The starting design, a 79-residue minibinder, lay with its first helix, a loop and its sheet against a baseplate protein J-like domain-containing protein from the Klebsiella/Raoultella group. All structures and binding outcomes here were computed, not measured.

Target sequence: MGGGGEVTPNVRNNTVTVNDWPDNYVIPFVTPLLQRVTVTYQWGTESVNYLTDATVASLVSAPTIQYVNGIFAGKPLNVNNLKDAFLQAINSTIDMGLISTLNVVVTINGVITPPDAGTNIISGDKFSYFYIASDGVIVTGA

Starting design: MDDRDDKKIEKIGWLIAEIIREEGKKPGEPVFQIILYLKKLHVKIEWVEEYLKKDKDVEVERVEDDDGNPLLVLKYNPR

Computed backbone of the complex, before any changes:
């Protein structure tokens, strides 16, 4: 019969037995579902000339990955934190007075997922977590 | 008066840390986090949490489910 343990009916449930002479302890736990994230930064600048997408991506990828992969299961993804990661990373190398146009598009498992209405938060599923791979940060602008 | 649960807590903590490491090694979909339902362990959650915090590659956060039951979320961060 399908279903797992008693933890939740709609997530992957697991047990492990801790053998402690003469007792056995059954430890229920959930392996929450990994939700694969991509982040696309769409930015506009009227600055003239040197802003390759690859260069900007190389600057912003690490801080973006650190933020997304640091989110504990059940916690939301905040688009403002993504924007902050972009601005801080690019400001260290490229002086940007014109990043007045910055749009962040998040996909989760390949599906464009806007923030919850009226917020900057993507709430996600309570028994899942966000994960972004090293190639998951995309920059478009020039 | 379950003072000897410290050994159980150490075994539980060690095993859980090994579980997340082993799940992270599996081919296919990686597992970097797990969620524990602490009330079902019949041990003090503070002791489990303190043991797990000794592992530098594991981060832990206490959260609650919708009914207020404590849960422990573990995240594996090898460096």
């Amino acid at each position: 019969m399908g279903g797992g343990g008693e933890v939740t009916p709609n997530v992957r449930n697991n047990t492990v037995t801790v053998n402690d002479w003469p007792d056995n302890y059954v430890i229920p736990f959930v392996t929450p579902l990994l939700q694969r994230v991509t982040v696309t930064y769409q930015w506009g600048t009227e600055s003239v000339n040197y802003l390759t997408d690859a260069t900007v991506a190389s600057l912003v990828s690490a801080p973006t990955i650190q933020y997304v992969n640091g989110i504990f299961a059940g916690k939301p993804l905040n688009v403002n934190n993504l924007k902050d990661a972009f601005l801080q990373a690019i400001n260290s190398t490229i002086d940007m007075g014109l990043i007045s146009t910055l749009n962040v598009v998040v996909t989760i498992n390949g599906v464009i997922t806007p923030p919850d209405a009226g917020t900057n938060i993507i709430s996600g599923d309570k028994f899942s977590y966000f994960y972004i791979a090293s190639d998951g940060v995309i920059v478009t602008g020039a | 008066m379950d003072d000897r649960d410290d050994k159980k807590i150490e075994k539980i903590g060690w095993l859980i840390a090994e579980i997340i490491r082993e799940e992270g090694k599996k081919p296919g979909e990686p597992v970097f986090q797990i969620i524990l339902y602490l009330k079902k362990l019949h041990v003090k959650i503070e002791w489990v949490e303190e043991y797990l915090k000794k592992d530098k590659d594991v981060e832990v956060e206490r959260v609650e489910d919708d009914d207020g039951n404590p849960l422990l979320v573990l995240k594996y961060n090898p460096r």

The binder's first helix covered the target's Val16, Val18, Tyr25, Ile27 and Phe29. Its first strand made a backbone hydrogen bond with target Val30, and its other strands met target Phe72. Each mutant was compared with the parent, the best design up to that point.

The first mutant was Ile19Tyr + Leu36Tyr + Lys40Ile. Binder Ile19 had rested on target Val16 and Phe29, Leu36 had grazed target residues 27 to 29, and Lys40 had met target Pro28. It ranked worse, with no reliable pose. The tyrosines may have crowded the interface, but no replacement was isolated.

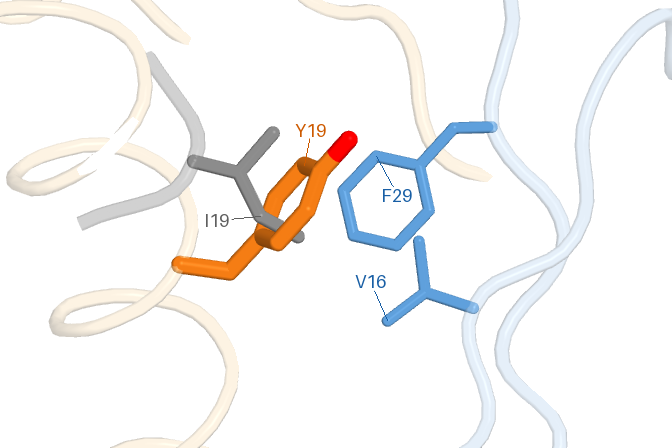
Ile19Tyr near target Val16 and Phe29, with the old side chain gray, the new one orange and target residues blue. Here and below, any dashes link polar atoms that lie close in one sampled model; a bond that most other predictions lack is treated as absent in the text.

Glu59Ser shortened a second-strand residue that lay against target Phe72. The ranking was essentially unchanged, and the parent stayed. Serine still reached the ring, suggesting that the carboxylate added little.

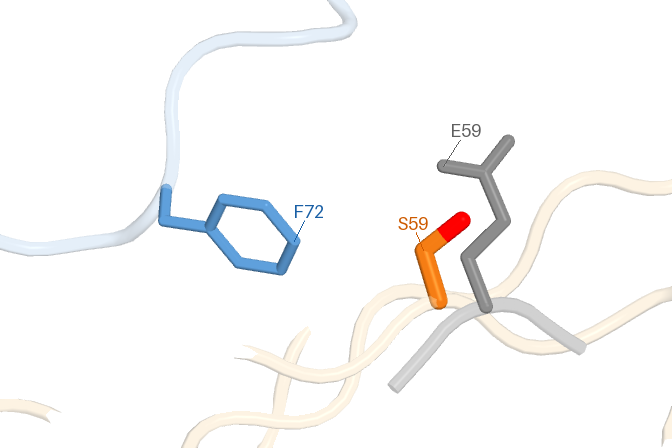
Glu59Ser beside target Phe72.

In Lys8Val + Gln33Asp + Lys75Gln, the binder's helical Lys8 had touched target Tyr25, and its Lys75 target Gly70 and Phe72. Binder Gln33 had hydrogen-bonded to the backbone of target Ile71 and Ala73. The result was a large predicted loss, without a dependable pose. Aspartate is shorter than glutamine and lacks its amide donor, a plausible cause, though the other replacements could have contributed.

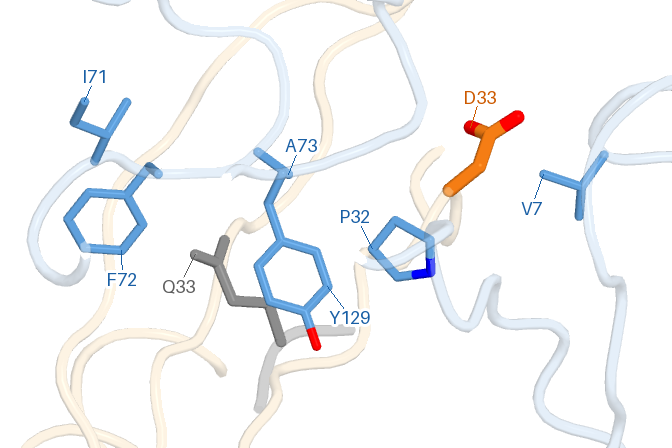
Gln33Asp laid onto the parent's pose, near target Ile71, Phe72, Ala73 and Tyr129.

Lys8Met + Ile12Leu + Tyr37Ser changed the binder's Tyr25 contact, a helix residue with no steady partner, and a first-strand ring lying on target Val7, Val30 and Phe127. It ranked level with the parent and was not kept. Met8 retained target Tyr25, Leu12 reached target Ile27, and Ser37 only brushed target Pro28. Either the ring was dispensable or the helix replacements compensated.

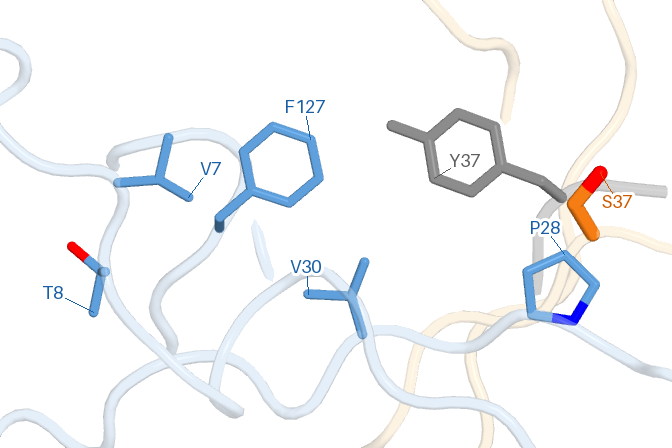
Tyr37Ser near target Val7, Pro28, Val30 and Phe127.

Glu61His replaced a second-strand residue that touched target Phe72 and formed a salt bridge with target Lys75. Neither a gain nor a loss was predicted, so the parent remained. Histidine leaned on both residues, perhaps offsetting the missing charge pair.

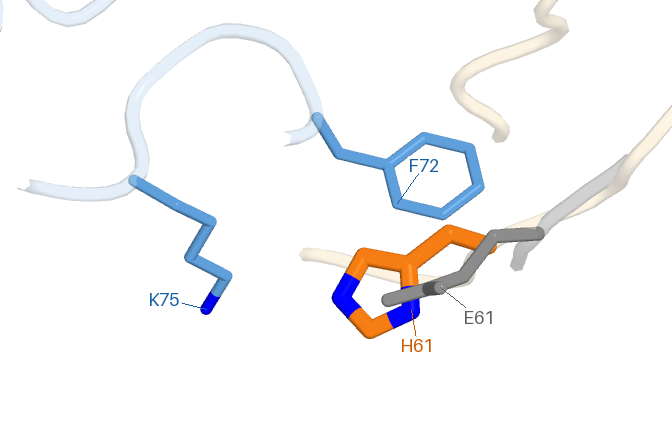
Glu61His with target Phe72 and Lys75.

Tyr37Leu changed only the binder ring that lay on target Val7, Val30 and Phe127. It ranked about the same and was set aside. Leucine contacted target Pro28 and Val30, and its backbone hydrogen-bonded to Pro28. An aromatic side chain seemed unnecessary here.

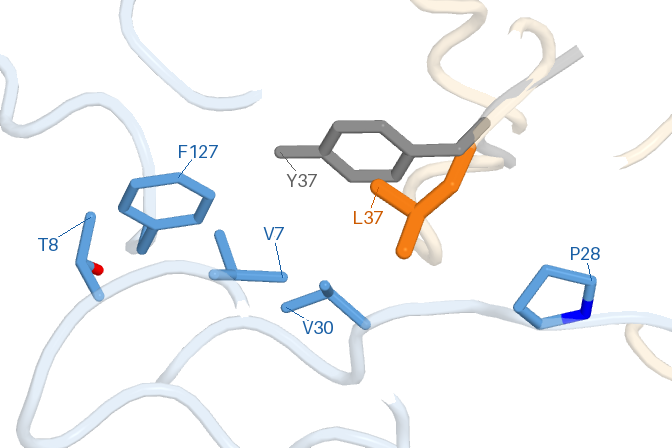
Tyr37Leu near target Val7, Pro28, Val30 and Phe127.

Ile16Gln put an amide where the binder's helix had rested on target Ile27. This brought a predicted loss and left the pose uncertain. A polar group probably suited this nonpolar patch poorly, since burying it costs hydrogen bonds to water.

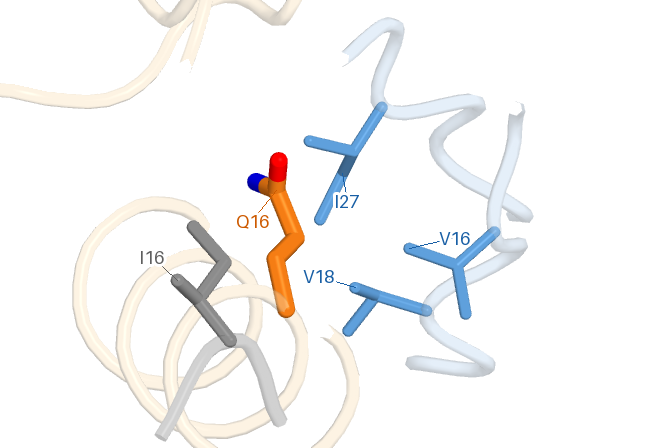
Ile16Gln laid onto the parent's pose, near target Val16, Val18 and Ile27.

Leu15Ile altered the branching of the neighboring helix residue, which touched target Val18. It ranked better and became the parent. Isoleucine kept Val18 and added target Tyr25, so its shape may have fitted this surface more closely.

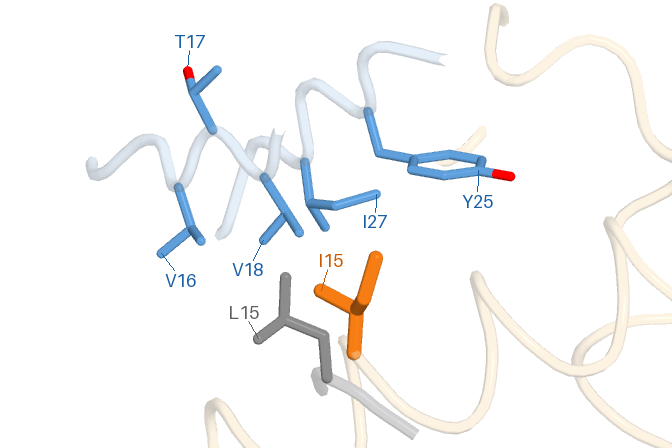
Leu15Ile near target Val16, Val18, Tyr25 and Ile27.

Next came Ile16Thr + Ile19Gly + Glu61Met. In the parent, Ile16 grazed target Ile27, Ile19 covered target Val16, Ile27 and Phe29, and Glu61 paired with target Lys75. The mutant ranked worse. Thr16 and Gly19 held no steady contacts, while Met61 lay against target Phe72 and Lys75. Lost hydrophobic bulk on the helix was the likeliest cause, and glycine also tends to weaken helices.

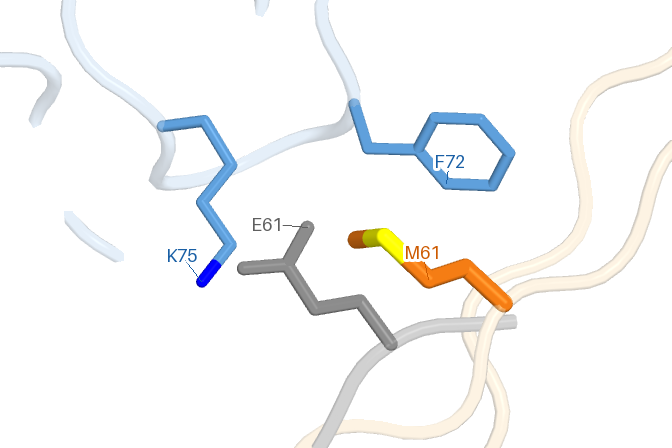
Glu61Met with target Phe72 and Lys75.

Ile19Met + Glu23Val + Val31Leu changed that same Ile19, a helix glutamate skimming target Phe29 and Thr31, and a loop valine resting on Thr31. A large predicted loss followed. Met19 kept target Val16 and Phe29, but Val23 had no steady partner. Leu31 met target Asn69 and took over the backbone bond to target Tyr129 from binder Phe32, which also lost target Leu34. This apparent slippage of the loop may have been costly.

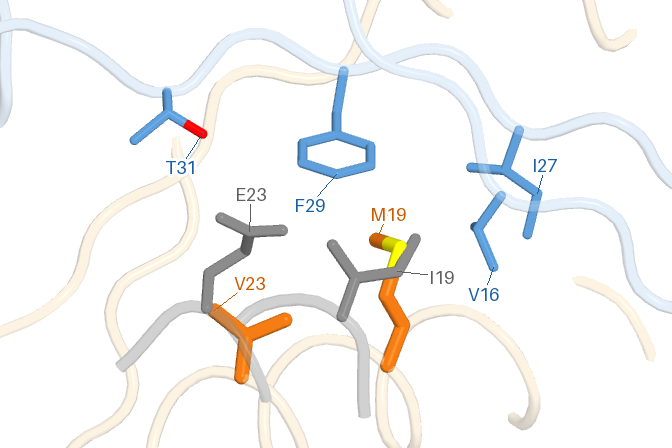
Ile19Met and Glu23Val near target Val16, Ile27, Phe29 and Thr31.

Val31Ile added a single carbon to the binder's contact with target Thr31. It ranked worse. Isoleucine lost Thr31 and only grazed target Tyr129, suggesting that it seated poorly in this parent's loop.

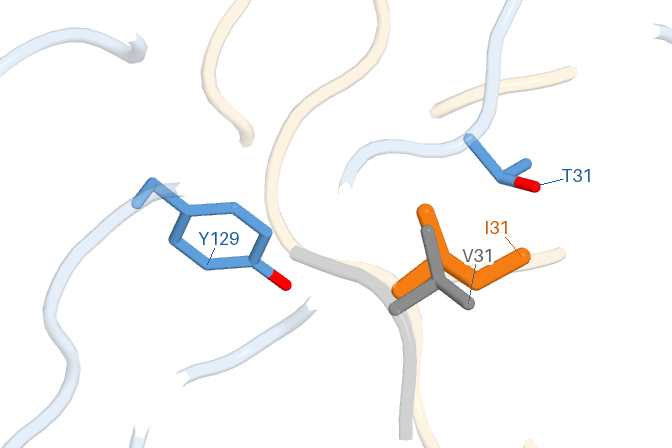
Val31Ile near target Thr31 and Tyr129.

In Ile16Phe + Phe32Lys + Ile45Ala, binder Ile16 had only skimmed target Ile27, and second-helix Ile45 had no steady partner. Loop residue Phe32 had touched target Leu34, Tyr129 and Tyr131. The combination gave a predicted gain, and all three replacements were carried forward. Phe16 settled on Ile27, while Lys32 kept both tyrosines and the backbone bond to Tyr129. Ala45 stayed clear of the target. The larger ring at 16 may have filled the nonpolar patch better, though its share was not separable.

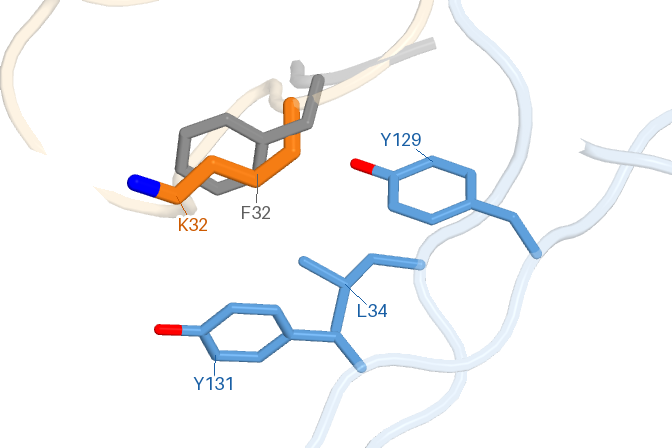
Phe32Lys near target Leu34, Tyr129 and Tyr131.

Lys8Leu + Glu10Lys + Val73Ile involved a binder lysine grazing target Tyr25, a helix glutamate without steady contacts, and a third-strand valine on target Phe72. This mutant ranked better and became the parent. Leu8 lay against target Asp20 and Tyr25, Ile73 kept Phe72, and Lys10 had no steady partner. Binder Ile12 also gained target Val18 and Ile27, and binder Lys11 bonded to the backbone of target Asn19. Together the replacements seemed to seat the helix more snugly.

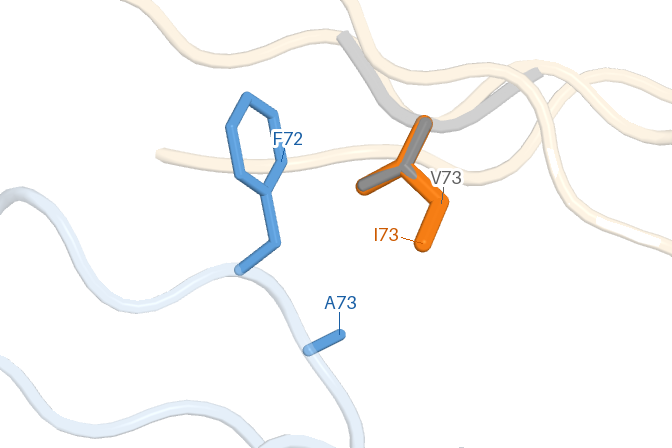
Val73Ile beside target Phe72 and Ala73.

Lys11Arg + Val31Ile + Leu36Ile followed. Binder Lys11 had engaged target Val18, Asn19 and Asp20, Val31 had touched target Thr31, and Leu36 had brushed target residues 27 to 29. The ranking barely moved, and the parent stood. Arg11 preserved the Asn19 bond and Asp20 salt bridge, Ile36 remained peripheral, and binder Arg4 gained salt bridges to target Asp20 and Asp23. Ile31 held Thr31 this time, so its fit apparently depended on its surroundings.

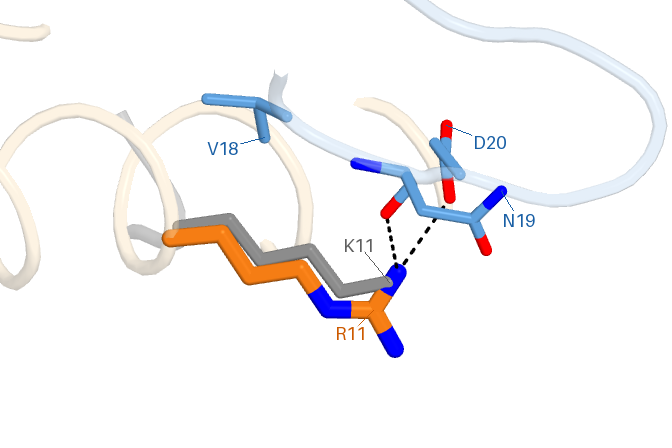
Lys11Arg with target Val18, Asn19 and Asp20.

Ile19Val + Gln33Arg + Lys75Asn changed the binder's contact with target Val16 and Phe29, along with two backbone-bonding side chains. Binder Gln33 had bonded to target Ile71 and Ala73, and binder Lys75 to target Asn69 and Gly70. The mutant ranked far worse. Val19 lost Val16, Arg33 kept only the Ile71 bond, and Asn75 touched target Phe72 without either of its predecessor's bonds. Binder Lys32 also lost its bond to target Tyr129. The thinned hydrogen bonding probably mattered.

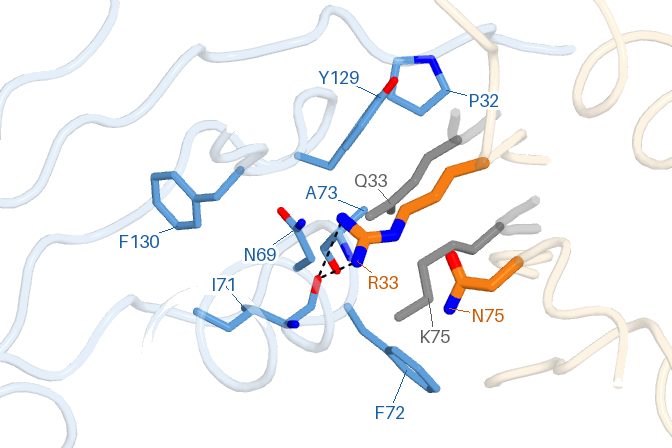
Gln33Arg and Lys75Asn near target Asn69, Ile71, Phe72, Ala73 and Tyr129.

Glu59Gln + Glu61Val + Ile73Val reworked the binder's sheet around target Phe72, which Glu59 had grazed and the others had contacted. Glu61 had also paired with target Lys75. The outcome was a predicted loss. All three new residues touched Phe72, but Val61 made no contact with target Lys75, which even histidine had maintained. That gap, or the smaller side chain at 73, may have been responsible.

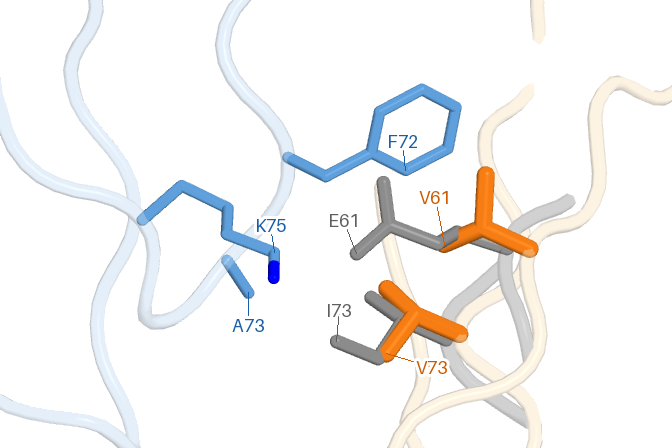
Ile73Val and Glu61Val near target Phe72, Ala73 and Lys75.

In Phe16Gln + Glu29Met + Glu59Val, binder Phe16 had spanned target Val16, Ile27 and Phe29, loop residue Glu29 had no steady partner, and Glu59 had grazed target Phe72. The predicted loss was large, and the pose shifted. Gln16 only brushed Ile27, Met29 stayed clear, and Val59 met Phe72. Since glutamine at 16 had already ranked worse alone, it was the leading suspect.

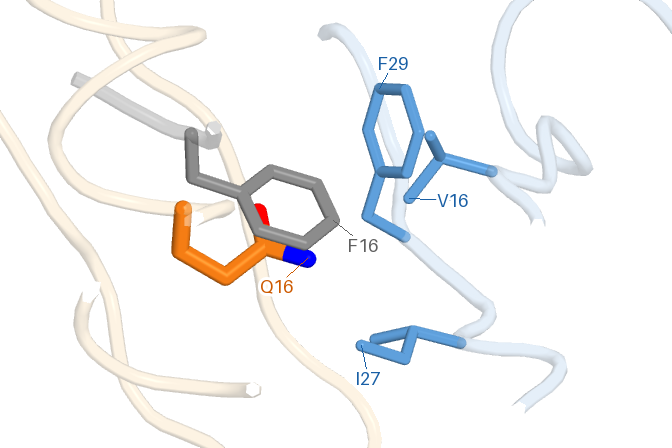
Phe16Gln near target Val16, Ile27 and Phe29.

The best design carried Lys8Leu + Glu10Lys + Leu15Ile + Ile16Phe + Phe32Lys + Ile45Ala + Val73Ile. It ranked far better than the start, with a confidently predicted interface.

Final design: MDDRDDKLIKKIGWIFAEIIREEGKKPGEPVKQIILYLKKLHVKAEWVEEYLKKDKDVEVERVEDDDGNPLLILKYNPR

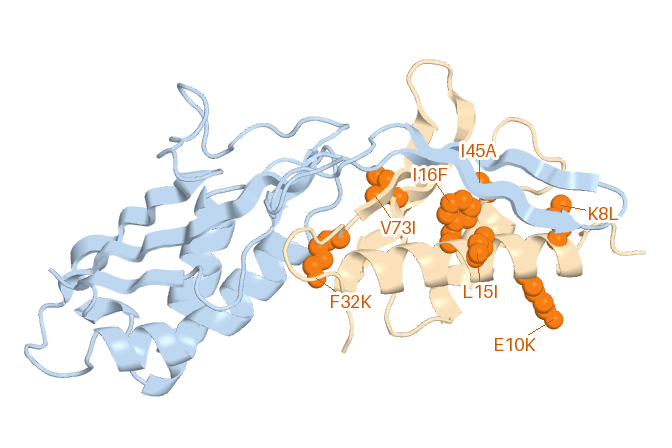
The final complex, with the target pale blue, the binder pale orange and side chains that differ from the start as orange spheres.

The predictions favored a nonpolar helix face over the target's Val16, Val18, Tyr25, Ile27 and Phe29, supplied by binder Leu8, Ile12, Phe16 and Ile19. Isoleucine was preferred to leucine at 15, and a positive side chain at 11 paired with target Asp20. Around target Phe72, they favored binder Gln33 and Lys75 bonding to the backbone, Ile73 against the ring, and a residue at 61 able to reach target Lys75. The best design also held backbone bonds from binder positions 32, 35 and 37 to target Tyr129, Val30 and Pro28, respectively. Position 37 tolerated leucine, and position 59 serine.

The predictions argued against polar residues at binder position 16 and gave no reason to enlarge Val31. Every mutant that replaced binder Ile19, Gln33 or Lys75 ranked worse, so the models favored leaving them in place, although none was changed on its own.